Side-chain swaps in a minibinder against a DUF7446 family protein

Our target was a DUF7446 family protein from Gammaproteobacteria.

Target sequence: MANLHVVPSPLTNRIYCGGVAKNGQTWLSNKTDVTGETCAAVAMHVIQNGAPVVVTANGVPVYRITVEKLDA

Starting binder sequence: NEDEDEEDEEDEDEAGALVDYSDPEEVVENAALAVMRFILREGARSPKAKRRIFRMMMRKIRRARRAGLSPKGIRILIKVFGRMLRIVLAQ

Backbone model:
Amino acid sequence: MANLHVVPSPLTNRIYCGGVAKNGQTWLSNKTDVTGETCAAVAMHVIQNGAPVVVTANGVPVYRITVEKLDA
Amino acid sequence: NEDEDEEDEEDEDEAGALVDYSDPEEVVENAALAVMRFILREGARSPKAKRRIFRMMMRKIRRARRAGLSPKGIRILIKVFGRMLRIVLAQ
Repeated sequence: MANLHVVPSPLTNRIYCGGVAKNGQTWLSNKTDVTGETCAAVAMHVIQNGAPVVVTANGVPVYRITVEKLDA
Repeated sequence: NEDEDEEDEEDEDEAGALVDYSDPEEVVENAALAVMRFILREGARSPKAKRRIFRMMMRKIRRARRAGLSPKGIRILIKVFGRMLRIVLAQ
């Protein structure tokens, strides 16, 4: 596995982790659905961080991730 | 700034290619991967980024047609790209 990447699929609406070919366009091997793990890890990170996480693309902010803790 | 043919991702197949054009879901997943990775890295806010994304999508559709992807596979590819364009336009 040359390059491991985490990428959402608009076909399945899941987040996968897997190897990607050096051309950057092809899954190399069996990809793994990591949707639950990723969402949980991000939520815990945001709570521990104490502030929303801002996602950038090419140095430009494009998304903000906030987390609402559920008490019930 | 003169590189018309981008140096980034020239082709989706290589020696020992993993893309099976007889499998529509595999083709669509890989085409979407390429476009989604570009969006994640470069964003889609600027007009230049939007043009590059559209160009990538059109190239993937044309290549899939040339490679013999079924009409059903082409419809799925276009539908998925249409969904991604909503993301692009929202940025």

Every structure and binding outcome here came from computation, and none was measured.

We began with Leu40→Met, which was predicted to be beneficial for binding. In the binder's second helix, Leu40 had only grazed the target's strand at Val6, Val7 and Pro8, along with Thr56 and Ala57. Methionine settled against Val7 and Pro8, probably because its longer, unbranched chain could bend to fit that nonpolar surface. This design became the baseline.

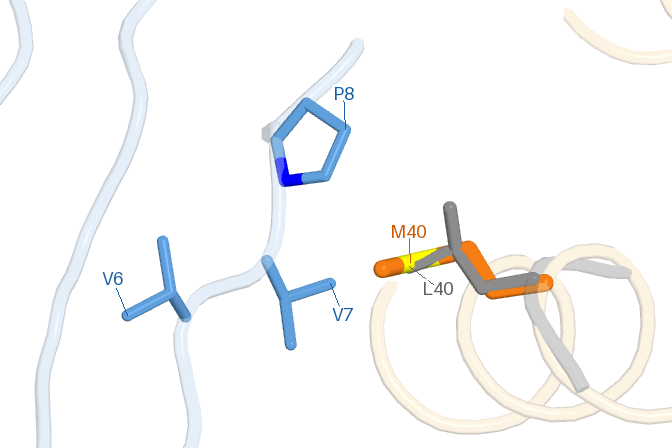
Leu40→Met beside target Val6, Val7 and Pro8, with the old side chain in gray, the new one in orange and target residues in blue. Dashes in these pictures mark polar contacts in a single prediction; the text follows the consensus of the predictions, so the two can differ.

After Glu29→Lys/Met36→Arg/Val80→Ile, predicted binding was far weaker. The binder's Glu29 had hydrogen-bonded to target Ser9, Met36 had covered Val7, Pro8 and Pro10, and Val80, in the fourth helix, had rested on Pro10 and Leu11. The variant could not be placed with confidence. Putting positive charges against this largely nonpolar stretch may have hurt, but the swaps could not be judged separately. We kept the baseline.

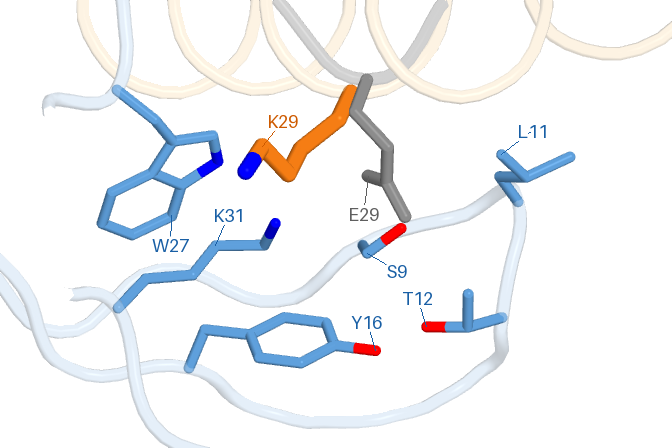
Glu29→Lys, laid onto the earlier design's pose, near target Ser9, Leu11 and Trp27.

According to the prediction, Met36→Trp/Arg41→Val made the binder much worse at holding the target. Tryptophan still met the target's Val7 and Pro8 but lost Pro10, perhaps because a rigid ring could not follow the surface as methionine had. Valine kept the backbone hydrogen bond from binder position 41 to target Asn58. Either swap could have carried the cost, and neither was retained.

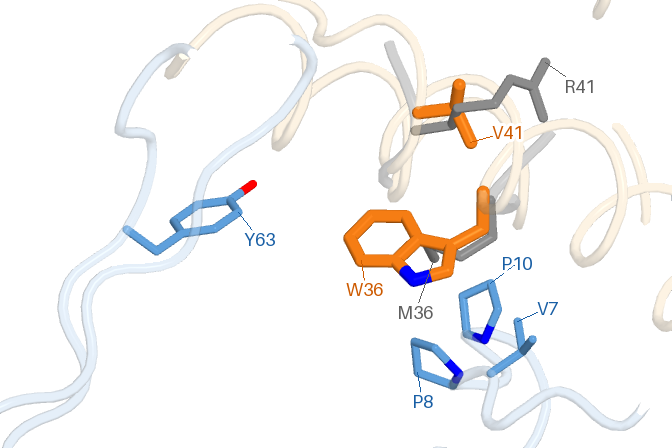
Met36→Trp/Arg41→Val with target Val7, Pro8, Pro10 and Tyr63.

Once Glu7→Ala was made, the modelled interaction stayed about as it was in the baseline. This position in the binder's acidic first helix had no lasting contact with the target as either residue, so its charge apparently mattered little. The baseline stood.

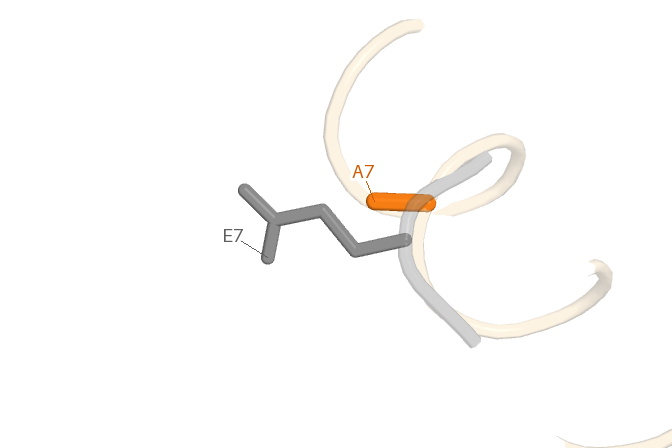
Glu7→Ala, with no target residue near enough to be drawn.

The Asp11→Gln design was expected to bind about as tightly as the baseline. The binder's Asp11, also in the first helix, had made a hydrogen bond involving backbone with target Asn23, whereas glutamine made no persistent contact. That bond seemed dispensable, and we stayed with the baseline.

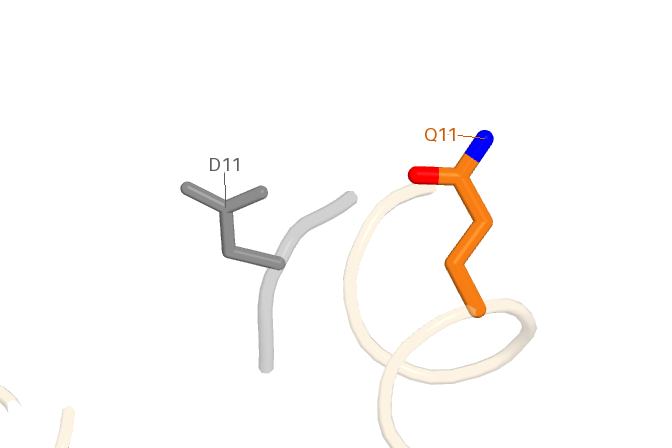
Asp11→Gln, with the old binder laid onto the new pose and no target residue near enough to be drawn.

In the structural model, Val28→Leu/Leu33→Val/Arg83→Glu sharply decreased binding. The binder's Val28 had leaned on target Leu11, Leu33 had nestled among Val7, Val20, Thr26 and Trp27, and Arg83 had hydrogen-bonded to the Pro10 backbone. No reliable pose emerged. Valine may have been too short for the space leucine filled, and glutamate cannot donate a hydrogen bond to a carbonyl as arginine can. These remained guesses, and the design was dropped.

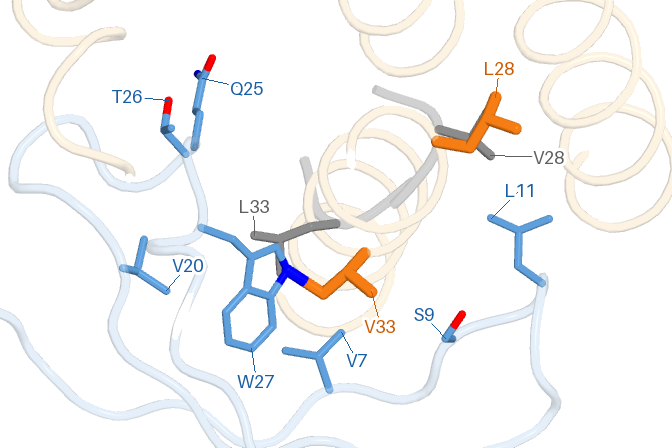
Leu33→Val and Val28→Leu among target Val7, Leu11, Val20, Thr26 and Trp27.

Applied to the baseline, Leu18→Trp was predicted to be neutral for binding. Leucine in the binder's first helix had lain against target Thr26, while tryptophan found no stable partner. The lost contact was apparently worth little, and the swap was not carried forward.

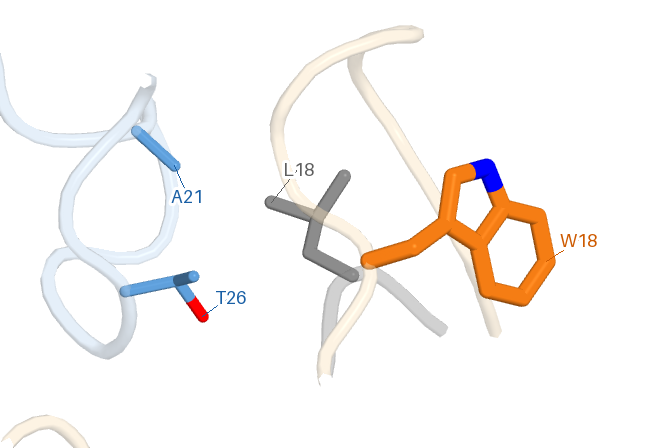
Leu18→Trp near target Ala21 and Thr26.

Following Ala15→Leu/Arg37→Tyr, computed binding was much weaker. The binder's Arg37 had lain along target His5 and Val7, hydrogen-bonding to His5 and the backbone of Gly24. Tyrosine kept His5 and Val7 and added Val20 and Trp27, but lost the Gly24 bond. Leu15 gave up alanine's faint touch on the target's Asn23 to Thr26 loop. The pose shifted, taking binder Leu33 off Val20 and Asn30 off Thr26. Arginine's reach may have helped to position the helix, though its swap was not tested alone. The baseline remained.

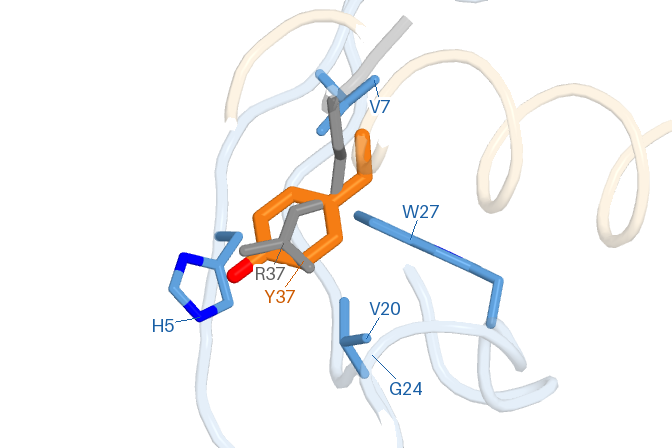
Arg37→Tyr with target His5, Val7, Val20, Gly24 and Trp27.

Arg41→Tyr, the prediction said, left the binder far worse at holding the target. Tyrosine preserved the backbone bond to target Asn58 and even added a hydrogen bond to His5. Elsewhere, however, binder Leu33 traded Val20 and Thr26 for Ser9 and Lys31, and Leu18 left Thr26. The new bond seemed to come at the expense of packing farther along the helix, so we kept arginine.

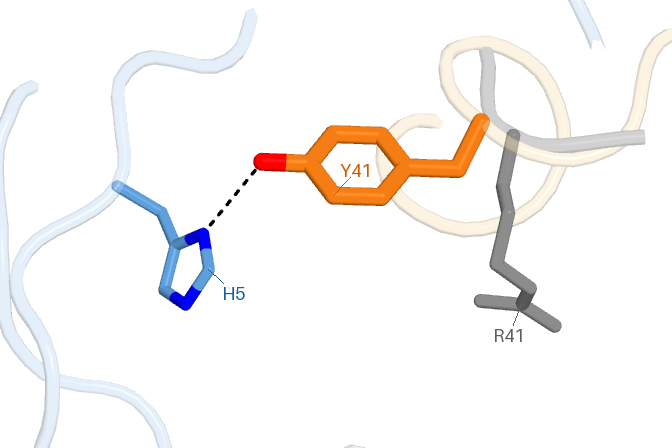
Arg41→Tyr beside target His5.

With Glu14→Met/Asn30→Thr/Ala34→Leu in place, the modelled interaction was badly undermined. Met14 lost the contact that binder Glu14 had with target Asn23. Thr30 lost both asparagine's packing on Thr26 and its hydrogen bond to the Trp27 backbone. Ala34 had sat against target Gln25, but leucine only brushed Val20. The pose moved, and binder Leu33 again left Val20 and Thr26. Perhaps threonine was too short and leucine too bulky for this close approach. We set the design aside.

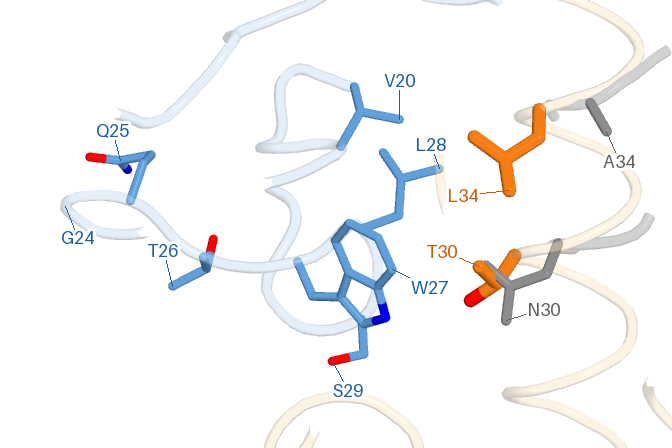
Ala34→Leu and Asn30→Thr near target Val20, Gln25, Thr26 and Trp27.

The Glu12→Asn/Met36→Arg design was expected to bind far less tightly than the baseline. Asn12 just reached target Asn23, where glutamate had held no regular contact. Arg36, like tryptophan before it, kept Val7 and Pro8 but lost Pro10. Binder Val80 also came off Leu11, Arg45 lost its bond to the Pro61 backbone, and Gln91 left Val62. A charge on the nonpolar patch was the likelier culprit, though unproven. Neither swap was kept.

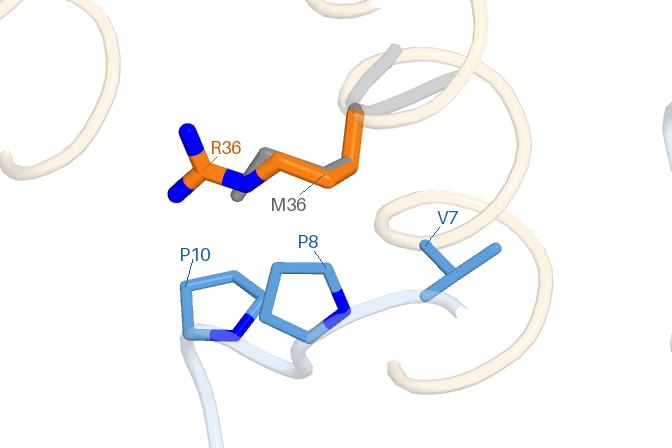
Met36→Arg against target Val7, Pro8 and Pro10.

According to the structural model, Val28→Ile/Leu33→Ala/Arg41→Leu greatly decreased binding. The swaps affected the binder's contacts with target Leu11, the Val7, Val20 and Trp27 cluster, and Asn58, respectively, and no trustworthy pose was found. Alanine would plausibly leave a hollow in that cluster. Still, both designs that shortened Leu33 also enlarged Val28, so the blame stayed shared. The baseline was unchanged.

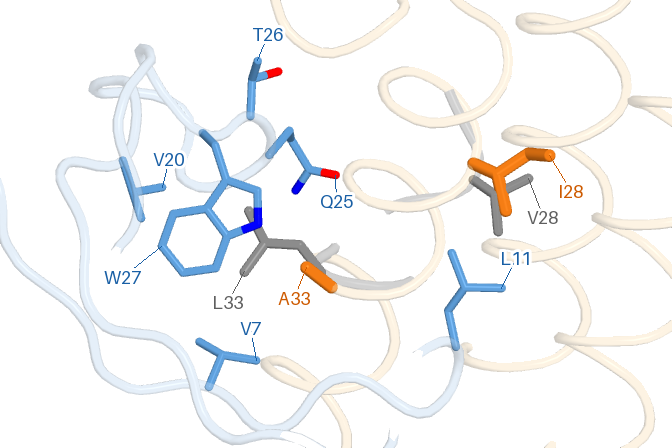
Leu33→Ala and Val28→Ile with target Val7, Leu11, Val20, Thr26 and Trp27.

Ala34→Ser/Glu42→Gly was predicted to be highly detrimental to binding. The binder's Ala34 had fitted against target Gln25, and Glu42 had only skimmed Ala57 and Asn58. The variant's placement was uncertain, and such modest contacts hardly explained the loss. Serine and especially glycine favor a helix less than the residues they replaced, so the second helix itself may have suffered. We kept the baseline.

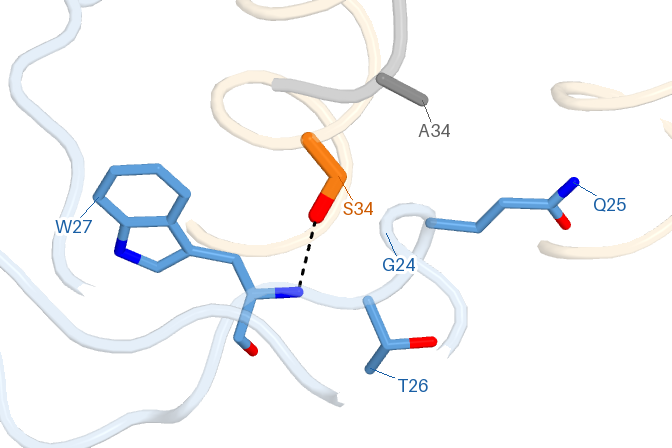
Ala34→Ser beside target Gly24, Gln25, Thr26 and Trp27.

After Met40→Gln, predicted binding was weaker. Glutamine hydrogen-bonded to the backbone of target Val6 but gave up methionine's packing on Val7 and Pro8. Binder Leu33 gained Gln25 and Glu42 bonded to Asn58, while Gln91 lost Val62. Taken with the original leucine, this suggested that position 40 needed both flexible reach and nonpolar character. Methionine stayed.

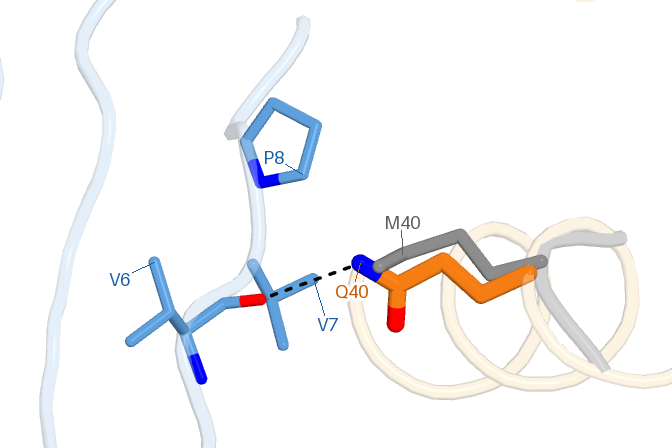
Met40→Gln along target Val6, Val7 and Pro8.

By the prediction, Glu25→Tyr/Arg45→Lys/Lys60→Glu made the binder much worse at holding the target. Tyr25 only grazed target Leu11, as glutamate had. In a binder loop, Lys45 lost arginine's hydrogen bond to the Pro61 backbone, and in the third helix, Glu60 lost lysine's bond to Gln25. The pose shifted, with binder Glu29 gaining bonds to Thr12 and Tyr16, but Asn30 releasing Thr26 and Trp27, and Leu33 leaving Val20. The lost bonds may have held the binder's orientation. The design was discarded.

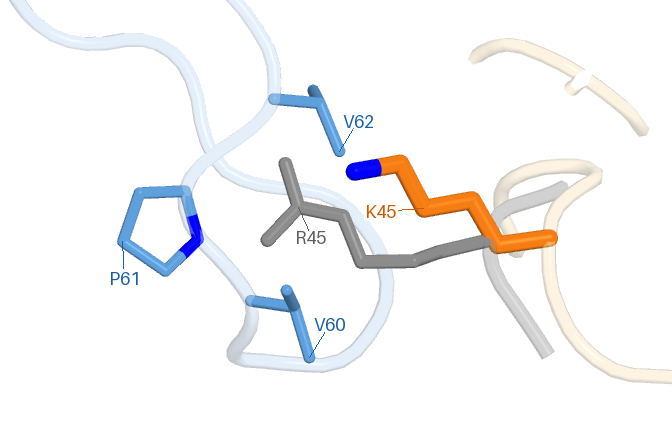
Arg45→Lys near target Val60, Pro61 and Val62.

Once Asp11→Ala/Val35→Ile was made, the modelled interaction was strengthened. Ala11 exchanged the bond to target Asn23 for a light touch on Gln25, and position 35 had no sustained target contact before or after. Binder Leu33 gained Gln25 and Glu42 bonded to Asn58, while Met36 lost Val7. Those gains had also appeared with Met40→Gln, so the contacts did not explain the result well. Alanine may have steadied the first helix, or isoleucine the binder's own packing. Both swaps entered the new baseline.

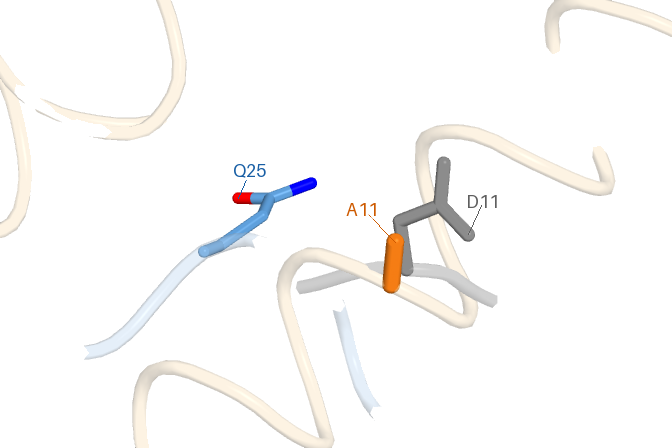
Asp11→Ala near target Gln25.

The Glu14→Ala/Ile76→Leu/Met84→Ile design was expected to bind more tightly than that baseline. Ala14 brushed target Asn23 much as glutamate had. In the binder's fourth helix, Leu76 packed against target Leu11, which isoleucine had scarcely reached, and Ile84 kept methionine's contact with Pro10. A snugger nonpolar fit around this target loop was a reasonable explanation, although no swap was isolated. All three were carried forward.

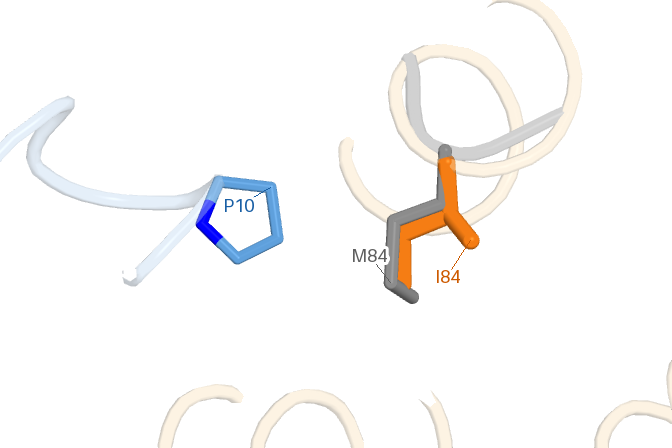
Met84→Ile against target Pro10.

That design was the best overall, with a confidently modelled interface and far better predicted binding than the start. It carried Asp11→Ala/Glu14→Ala/Val35→Ile/Leu40→Met/Ile76→Leu/Met84→Ile.

Final binder sequence: NEDEDEEDEEAEDAAGALVDYSDPEEVVENAALAIMRFIMREGARSPKAKRRIFRMMMRKIRRARRAGLSPKGIRLLIKVFGRILRIVLAQ

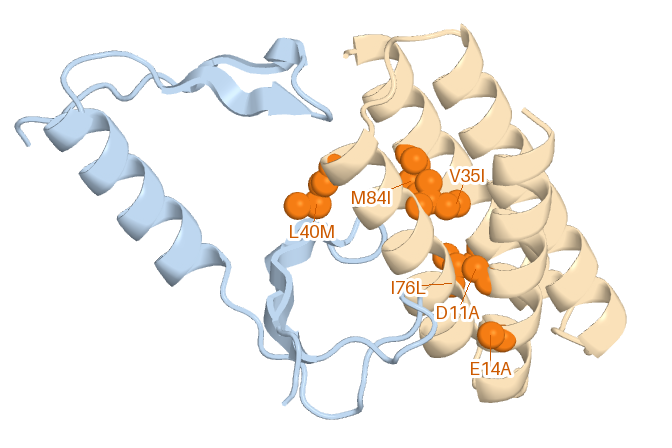
The final complex, with the target in pale blue, the binder in pale orange and side chains that differ from the start as orange spheres.

So what did this target want? The predictions favored nonpolar cover over its stretch from Val7 to Leu11. Flexible methionine at binder position 40 suited Val7 and Pro8 better than leucine or glutamine. Binder Ala32, Met36, Val80 and Ile84 covered Pro10, while Val28, Leu76 and Val80 surrounded Leu11. Alongside them, Leu33 filled the space among target Val7, Val20 and Trp27, and small Ala34 sat against Gln25.

Around that core, the favored designs kept polar side chains able to reach their partners on the target: Glu29 to Ser9, Asn30 to the Trp27 backbone, Arg37 to His5 and the Gly24 backbone, Arg45 to the Pro61 backbone, Lys60 to Gln25, and Arg83 to the backbone of Pro10 and Leu11. Arg41 bonded through its backbone to Asn58. Single swaps at binder positions 7, 11 and 18 made little predicted difference.

The predictions argued most directly against glutamine at binder position 40 and tyrosine at 41, where a new hydrogen bond came with lost packing. On the weaker evidence of combined swaps, they also disfavored charge or a large ring at 36, a shorter residue at 33, bulk at 34, helix-weakening residues in the second helix, and loss of the hydrogen bonds to the target's backbone at 30, 37, 45 and 83.